Interviewer: The target is a glycosyltransferase subfamily 4-like N-terminal domain-containing protein from Epsilonproteobacteria.

Target sequence: MKIKIAYINVMDAYSGGEIVLQRLIRGLDKSKFDVYVYTKNTKFVETLKCNECKLIVFDTQYQMKLQRGLKALLKALKLFVISGKKVYNMKKEKINLIHSNSLTSNIYFAFWAKLFGIKFIAHSHEIREGFIFKLLHKYVALCSDKIIVVSNAVKKNWIDHGVNEKLIEVVYNGVDDDFF

Starting minibinder: MSIEEMIDAHIFAHFTSGFRDLSEEQVFKYLKRYGIDLDEEDKEKIRQYMKEGNQDAVQEILLKYYGYKRFKLQ

Predicted starting complex, target first:
Amino acid sequence: MKIKIAYINVMDAYSGGEIVLQRLIRGLDKSKFDVYVYTKNTKFVETLKCNECKLIVFDTQYQMKLQRGLKALLKALKLFVISGKKVYNMKKEKINLIHSNSLTSNIYFAFWAKLFGIKFIAHSHEIREGFIFKLLHKYVALCSDKIIVVSNAVKKNWIDHGVNEKLIEVVYNGVDDDFF
Amino acid sequence: MSIEEMIDAHIFAHFTSGFRDLSEEQVFKYLKRYGIDLDEEDKEKIRQYMKEGNQDAVQEILLKYYGYKRFKLQ
Repeated sequence: MKIKIAYINVMDAYSGGEIVLQRLIRGLDKSKFDVYVYTKNTKFVETLKCNECKLIVFDTQYQMKLQRGLKALLKALKLFVISGKKVYNMKKEKINLIHSNSLTSNIYFAFWAKLFGIKFIAHSHEIREGFIFKLLHKYVALCSDKIIVVSNAVKKNWIDHGVNEKLIEVVYNGVDDDFF
Repeated sequence: MSIEEMIDAHIFAHFTSGFRDLSEEQVFKYLKRYGIDLDEEDKEKIRQYMKEGNQDAVQEILLKYYGYKRFKLQ
């Protein structure tokens, strides 16, 4: 029986995070994994020209910067609800595991995964400092079954924010990161 | 399948994907980063399989060390 896994990529730009994700998806043993990719990024979709993954392209524009104010809060709440609908659709597709490829997607999707009983892996690429990010890291950790980080420096960032080290696994990026 | 097994299978897949299409030097460099110390027999097998283009055989050797030492595969 194959593991049904959903990869979530909310980024508009095609950058290092998408390249790493493309390498991960390309390298998966498709006899063991049934791969679903939820993304807005049409350029990323083009790099995934593999017949063995299901592409779910969405039009939702996620907010990458934290902002204050009533407008920003209402936008965040709307995005949070929309993300819940997406996770509900993943539940209907019998998705067993979610791999979320950014802090933005971790924030919007982790709670719904926990609510609907889908296992959730948060993938963290960056160091984020400040009281707000300390709270967001704790929140994501409470909703996640594992946190994958790209370096020991990113691991330390999560630990400094109060996240249990046993939840965190370091998986280094591929050769492209090391030689560029 | 248990929760732990499902997550470990994904983490193994993530780890092995980072070694695909690497040179011999790059493979051993990344093993060092993980603290994986291969015996000389397995190092030589990796060199030979890489010359043959047999990436599946290379990944089987890497899984032996990675799964046993780092992720406690069962």

Designer: All structures and binding outcomes here are computed predictions, not measurements.

Interviewer: Binder Ser17 touches target Leu24, Gly18 grazes target Gly174, and Arg33 rests on target Tyr172. Does Ser17Phe + Gly18Asn + Arg33Glu retain, exceed or fall short of the starting design's binding?

Designer: It is predicted to fall short, with no reliable placement on the target. Phenylalanine may be too bulky, or glutamate may face repulsion from target Asp178, but the effects can't be separated.

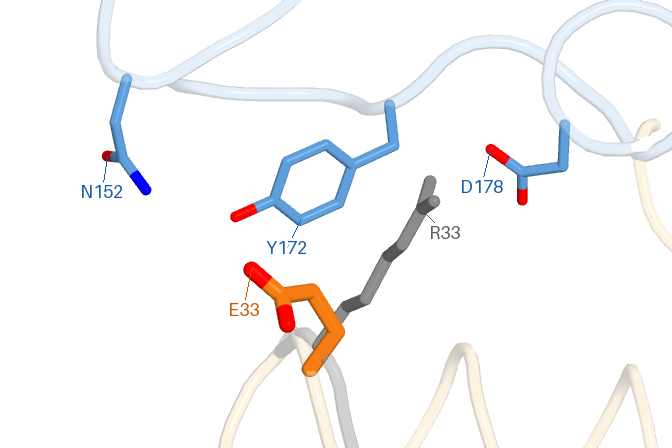
Arg33Glu overlaid on the starting pose near target Tyr172 and Asp178, with the old side chain gray, the new one orange and target residues blue. Only one of the repeated predictions is pictured each time, with dashes for its possible hydrogen bonds; the text counts only contacts that most of the models share.

Interviewer: In the binder's first helix, His10 hydrogen-bonds to target His99 amid Ile5, Phe33, Leu97 and Ile121, while His14 touches target Leu24, His123, Ile148 and Val171. Is binding gained or reduced with His10Tyr + His14Val?

Designer: Gained, in the prediction, so this becomes the parent sequence. Tyr10 keeps the hydrogen bond and also reaches target Leu28, while Val14 settles against Leu24. This largely hydrophobic surface probably prefers them to polar histidines.

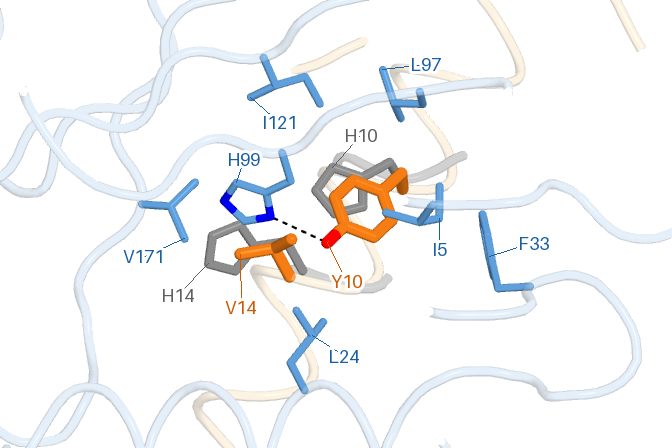
His10Tyr + His14Val among target Ile5, Leu24, Phe33, Leu97 and His99.

Interviewer: Binder Val14 meets target Leu24, loop residue Arg20 lies against target Arg26 and Gly27, and Gln26 brushes target Phe179. Is Val14Ser + Arg20Glu + Gln26Arg likely to hurt?

Designer: Yes, predicted binding is far worse, and no dependable pose emerges. Serine may be too polar for that hydrophobic spot, though either charged replacement could contribute.

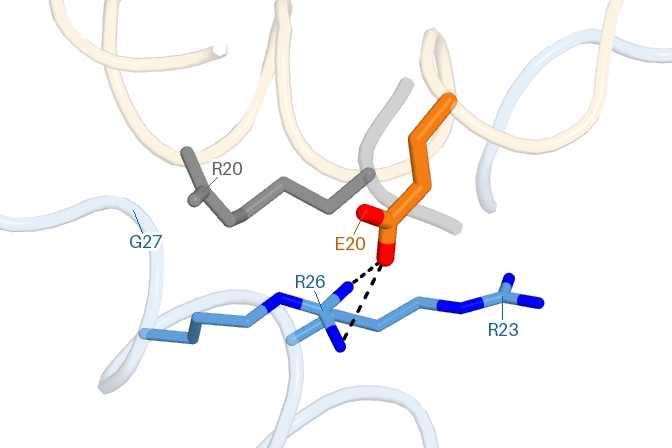
Arg20Glu near target Arg23, Arg26 and Gly27.

Interviewer: Binder Ile11 sits against target Ile121 and Lys146, and Ser17 against Leu24. What would you expect from Ile11Asp + Ser17Tyr?

Designer: Much weaker predicted binding, again without a trustworthy pose. Aspartate may bury a charge beside hydrophobic residues, and this second setback with an aromatic at 17 suggests limited room there.

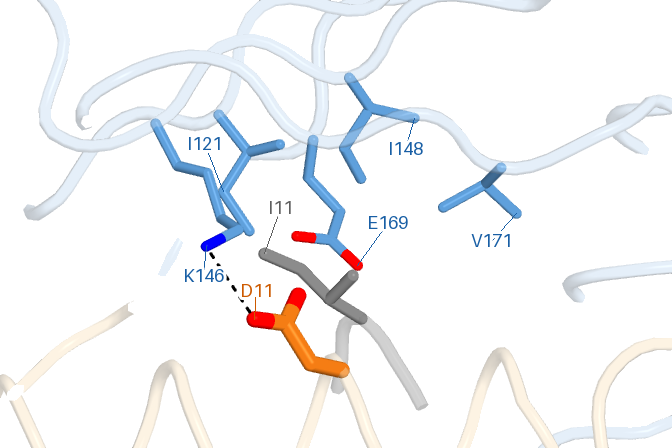
Ile11Asp near target Ile121, Lys146 and Glu169.

Interviewer: Binder Ser17 still touches target Leu24, and Gly18 has no stable partner. Can Ser17Ala + Gly18Met be regarded as beneficial?

Designer: Yes, by the prediction, and both carry forward. Ala17 fits against target Leu24 and Gly27. Met18 reaches target Leu24 and Asn173, and its backbone hydrogen-bonds to Arg23. Both residues favor helices, and methionine plausibly fills space that glycine leaves empty.

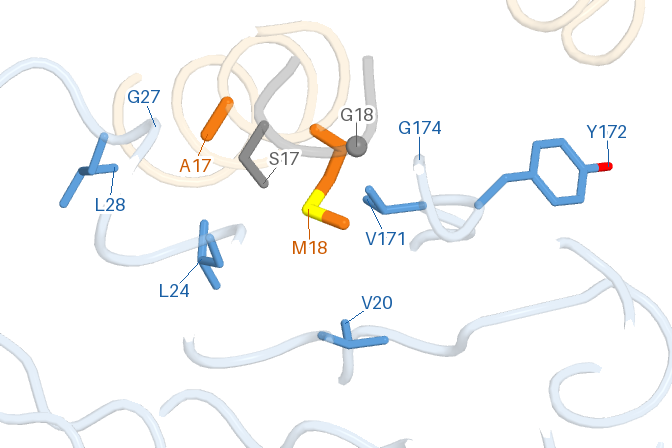
Ser17Ala + Gly18Met near target Val20, Leu24 and Gly27.

Interviewer: Binder Ile3 touches target Lys119, and Ile11 touches target Lys146, Ile148 and Glu169. In the second helix, Tyr34 covers target Val171 and hydrogen-bonds to Tyr172's backbone. How does Ile3Asp + Ile11Val + Tyr34Gln compare with the parent sequence?

Designer: It exceeds it in predicted binding and takes its place. Asp3 forms a salt bridge with Lys119, Val11 stays against Lys146 and Glu169, and Gln34 hydrogen-bonds to the target backbone at Val170 and Tyr172. A glutamine amide can both donate and accept, which suits an exposed strand edge, though no replacement earns sole credit.

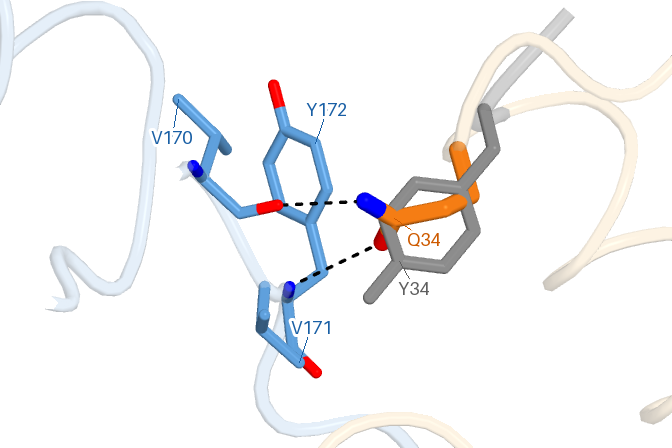
Tyr34Gln beside target Val170, Val171 and Tyr172.

Interviewer: Binder Tyr30 lies on target Tyr172 and Gly174, hydrogen-bonding to the former's backbone. Does Tyr30Phe gain or lose binding?

Designer: Predicted binding drops. The ring still touches target Tyr172, and now Asn173, but the hydrogen bond disappears with the hydroxyl, which likely helps anchor this helix.

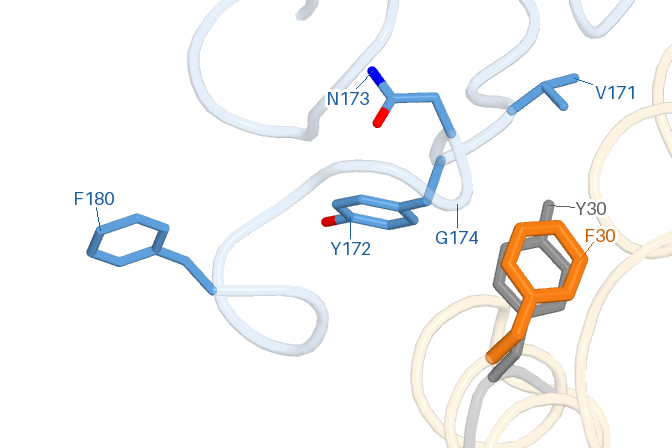
Tyr30Phe beside target Tyr172, Asn173 and Gly174.

Interviewer: Binder Arg33 rests against target Tyr172 and Phe179. Would Arg33Lys hurt the interaction?

Designer: No, it is expected to stay about the same, and the parent sequence keeps arginine. Lysine touches the same rings, so a long, positively charged side chain seems sufficient.

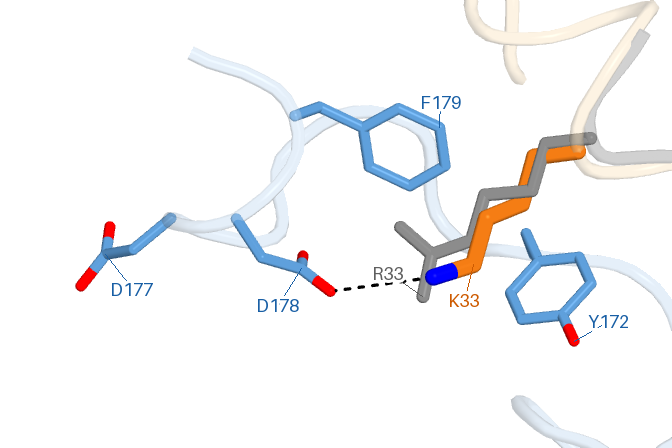
Arg33Lys near target Tyr172, Asp178 and Phe179.

Interviewer: Gln59, in the binder's fourth helix, makes no lasting contact with the target. What should Gln59Asp do, if anything?

Designer: It is predicted to strengthen binding and joins the parent sequence. Asp59 doesn't touch the target either. Elsewhere, binder Tyr10 gains packing with target Tyr7, and binder Asp21 pairs with target Arg23, but the contacts offer no clear explanation.

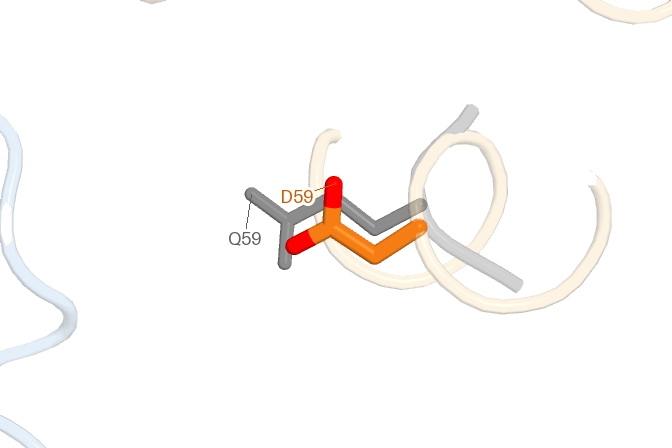
Gln59Asp, with no target residue close enough to draw.

Interviewer: Binder Ile7 touches target Lys119, Asp145 and Lys146. Tyr10 fills its hydrophobic pocket, hydrogen-bonding to target Tyr7 and His99, and Tyr30 holds the target backbone at Tyr172. Is Ile7Leu + Tyr10Asp + Tyr30Arg beneficial?

Designer: No, it is predicted to be strongly detrimental. Leu7 shifts toward target Ile121, and Arg30 trades its backbone bond for a salt bridge with target Asp177. Asp10 keeps its hydrogen bonds but loses target Leu28 and Phe33. Burying a charge in place of that ring is a likely cost.

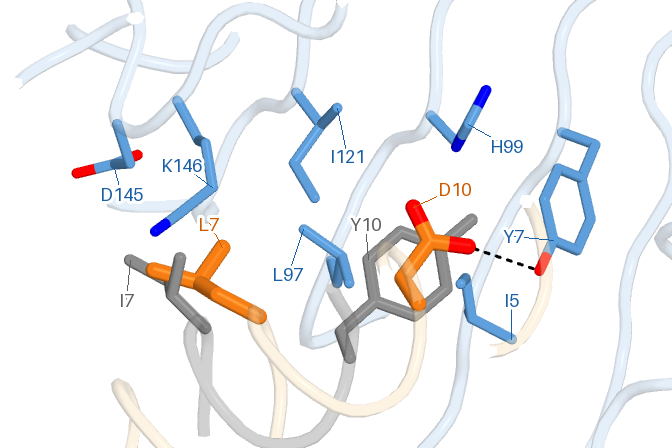
Ile7Leu + Tyr10Asp among target Tyr7, Leu97, His99, Ile121 and Asp145.

Interviewer: Binder Ala13 touches target Phe33. Does Ala13Gly retain, exceed or fall short of the parent sequence's binding?

Designer: It roughly retains it in the prediction, and alanine stays. Glycine loses Phe33 and only skims target Leu28, so the methyl group apparently adds little.

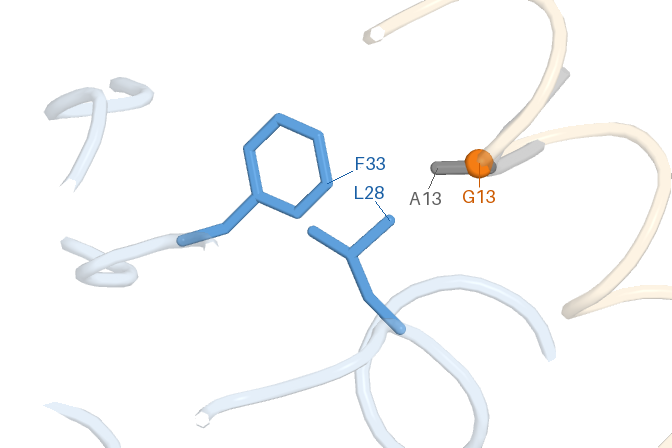
Ala13Gly near target Leu28 and Phe33.

Interviewer: In the binder's loops, Leu22 leans on target Phe180, while Arg70 has no steady partner. Is binding gained or reduced with Leu22His + Arg70Lys?

Designer: Reduced, as modelled. His22 touches target Val175 instead, Lys70 comes near the like-charged target Lys146, and binder Met18 and Asp21 lose their bonds to target Arg23. Lost hydrophobic packing and charge repulsion could both matter.

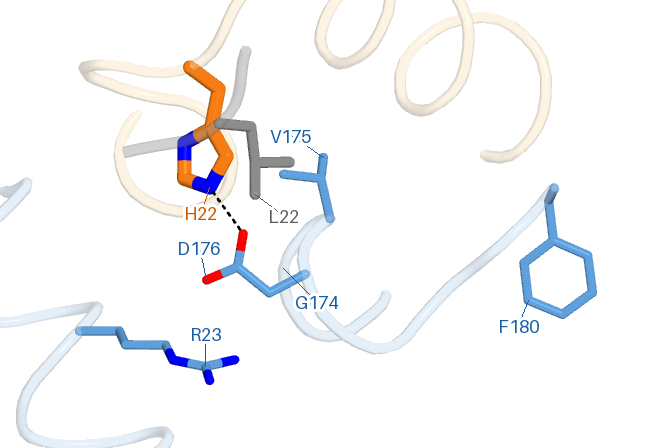
Leu22His near target Arg23, Val175 and Phe180.

Interviewer: Binder Tyr30 both packs and hydrogen-bonds at target Tyr172, whereas Tyr68 has no regular target contact. Is Tyr30Gln + Tyr68Glu likely to hurt?

Designer: Yes, the prediction is worse. Gln30 keeps the backbone bond but loses the packing on Tyr172, and Glu68 finds no partner. Together with the phenylalanine variant, this suggests that position 30 needs both ring and hydroxyl, although Glu68 may share the blame.

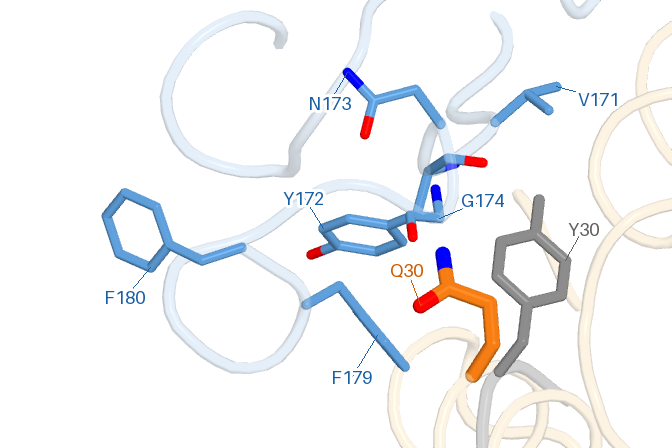
Tyr30Gln near target Tyr172, Gly174 and Phe180.

Interviewer: Binder Arg33 lies along target Tyr172 and Phe179. What do you expect of Arg33Pro?

Designer: Weaker predicted binding. Proline reaches neither ring, and neighboring binder Gln34 loses its bond to target Val170. Proline also lacks the backbone hydrogen a helix relies on, so it may distort this segment.

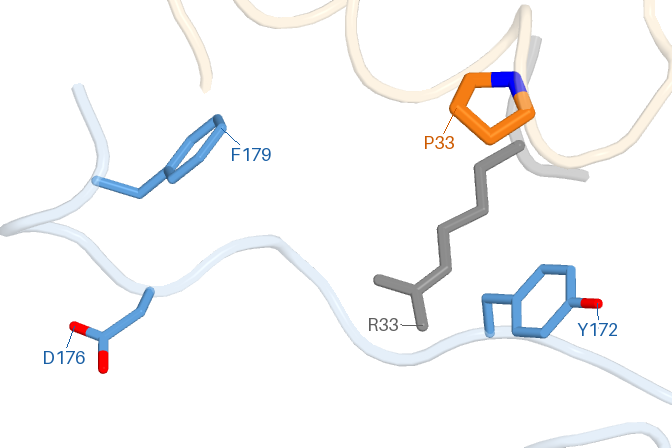
Arg33Pro near target Tyr172 and Phe179.

Interviewer: Binder Met6 touches target Ile3, Asn96, Leu97 and Lys119. Asp21 pairs with target Arg23, and Arg33 meets target Tyr172 and Phe179. Would Met6Thr + Asp21Trp + Arg33Lys be beneficial?

Designer: No, it is modelled as detrimental. The shorter Thr6 loses Asn96 and Leu97, Trp21 exchanges the salt bridge for packing and a backbone hydrogen bond, and Lys33 pairs with target Asp178. Since lysine alone is neutral, the cost probably lies at 6, 21 or both.

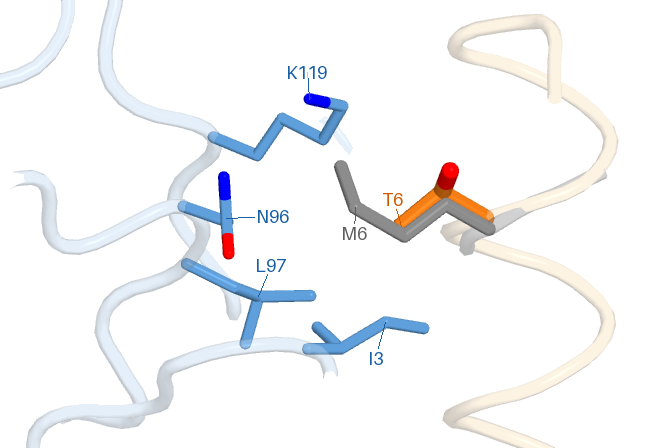
Met6Thr near target Ile3, Asn96, Leu97 and Lys119.

Interviewer: Binder Gln34 hydrogen-bonds to the target backbone at Val170 and Tyr172, and Leu73 has no persistent target contact. Where does Gln34Met + Leu73Ala stand against the parent sequence?

Designer: Its computed binding falls short. Met34 packs against target Val171 and Tyr172 but makes neither hydrogen bond, while Ala73 stays clear of the target. The missing amide is the likelier cause.

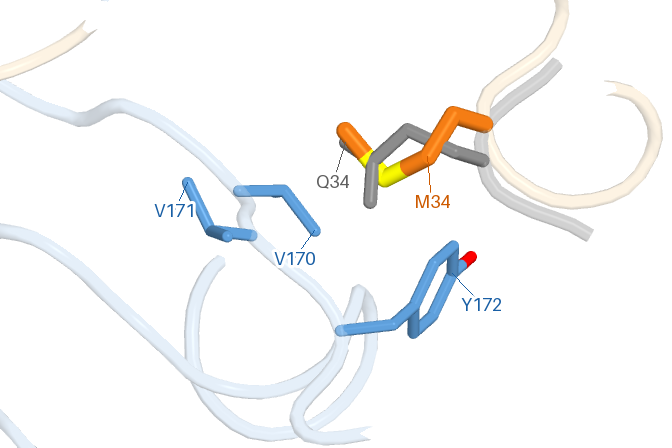
Gln34Met beside target Val170, Val171 and Tyr172.

Interviewer: Binder Met1 grazes target Ile3, Val14 fits against target Leu24 and Ile148, and Leu22 meets target Phe180. Does Met1Ile + Val14Met + Leu22Glu gain or lose binding?

Designer: It is predicted to lose. Ile1 changes little and Glu22 lets go of the target. Met14 extends to target His99 and His123, but binder Met6, Val11 and Met18 each give up some packing. Crowding at 14 or the lost leucine could be responsible.

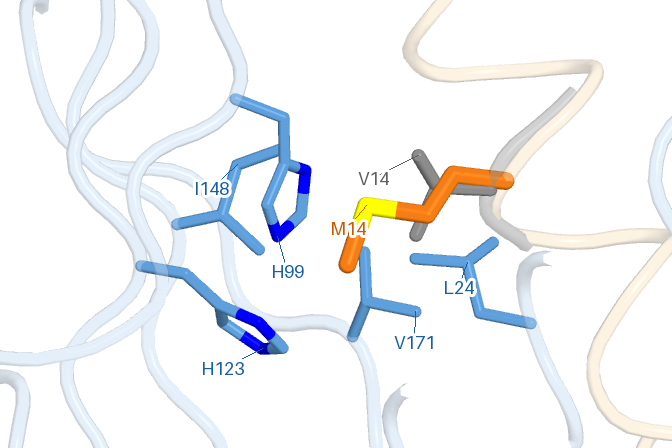
Val14Met among target Leu24, His99, His123 and Ile148.

Interviewer: Binder Arg33 touches target Tyr172 and Phe179, and Gln34 bonds to the target backbone at Val170 and Tyr172. Would Arg33Leu + Gln34Tyr hurt?

Designer: Yes, according to the prediction. Leu33 still touches both rings, and its backbone hydrogen-bonds to Tyr172. Tyr34 keeps the Tyr172 bond but loses the Val170 one. That fits a preference for glutamine, though removing the positive charge may also count.

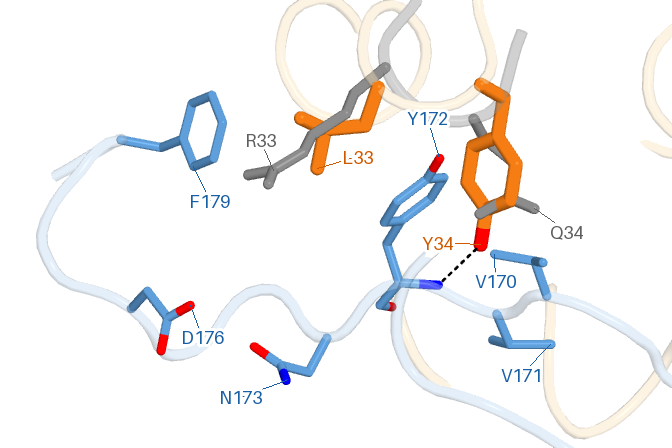
Arg33Leu + Gln34Tyr near target Val170, Tyr172 and Phe179.

Interviewer: Which design comes out best overall?

Designer: The one carrying Ile3Asp + His10Tyr + Ile11Val + His14Val + Ser17Ala + Gly18Met + Tyr34Gln + Gln59Asp. It is predicted to bind far better than the start, with a confidently modelled interface.

Final sequence: MSDEEMIDAYVFAVFTAMFRDLSEEQVFKYLKRQGIDLDEEDKEKIRQYMKEGNQDAVDEILLKYYGYKRFKLQ

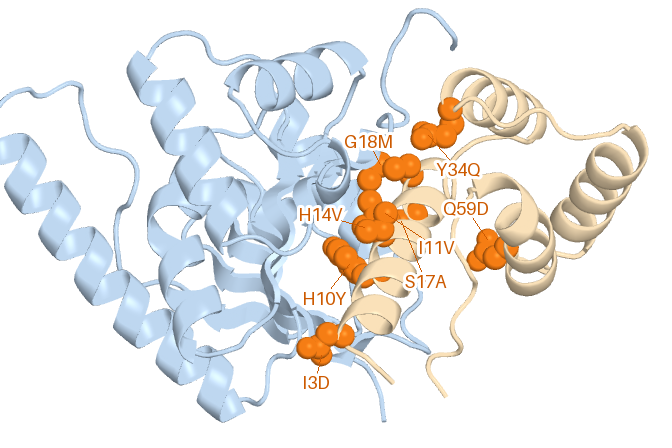
The final complex, with the target pale blue, the binder pale orange and side chains that differ from the start as orange spheres.

Interviewer: What does this target want from a binder?

Designer: The predictions favor a first helix with a mostly hydrophobic face: tyrosine at 10 bonding to target Tyr7 and His99, compact valines at 11 and 14, alanine at 17, and methionines at 6 and 18. Around that face, they favor aspartates at 3 and 21 opposite target Lys119 and Arg23, and leucine at 22 against target Phe180. Most of these preferences come from combined replacements, so they are individually tentative.

In the second helix, they favor tyrosine at 30 and glutamine at 34 to bond with the target backbone around Val170 and Tyr172, plus arginine or lysine at 33. Aspartate at 59 is also favored, for unclear reasons.

They argue against aspartate at 10 or 11, serine at 14, aromatics at 17, proline at 33, and giving up the backbone hydrogen bonds at 30 and 34 for packing alone.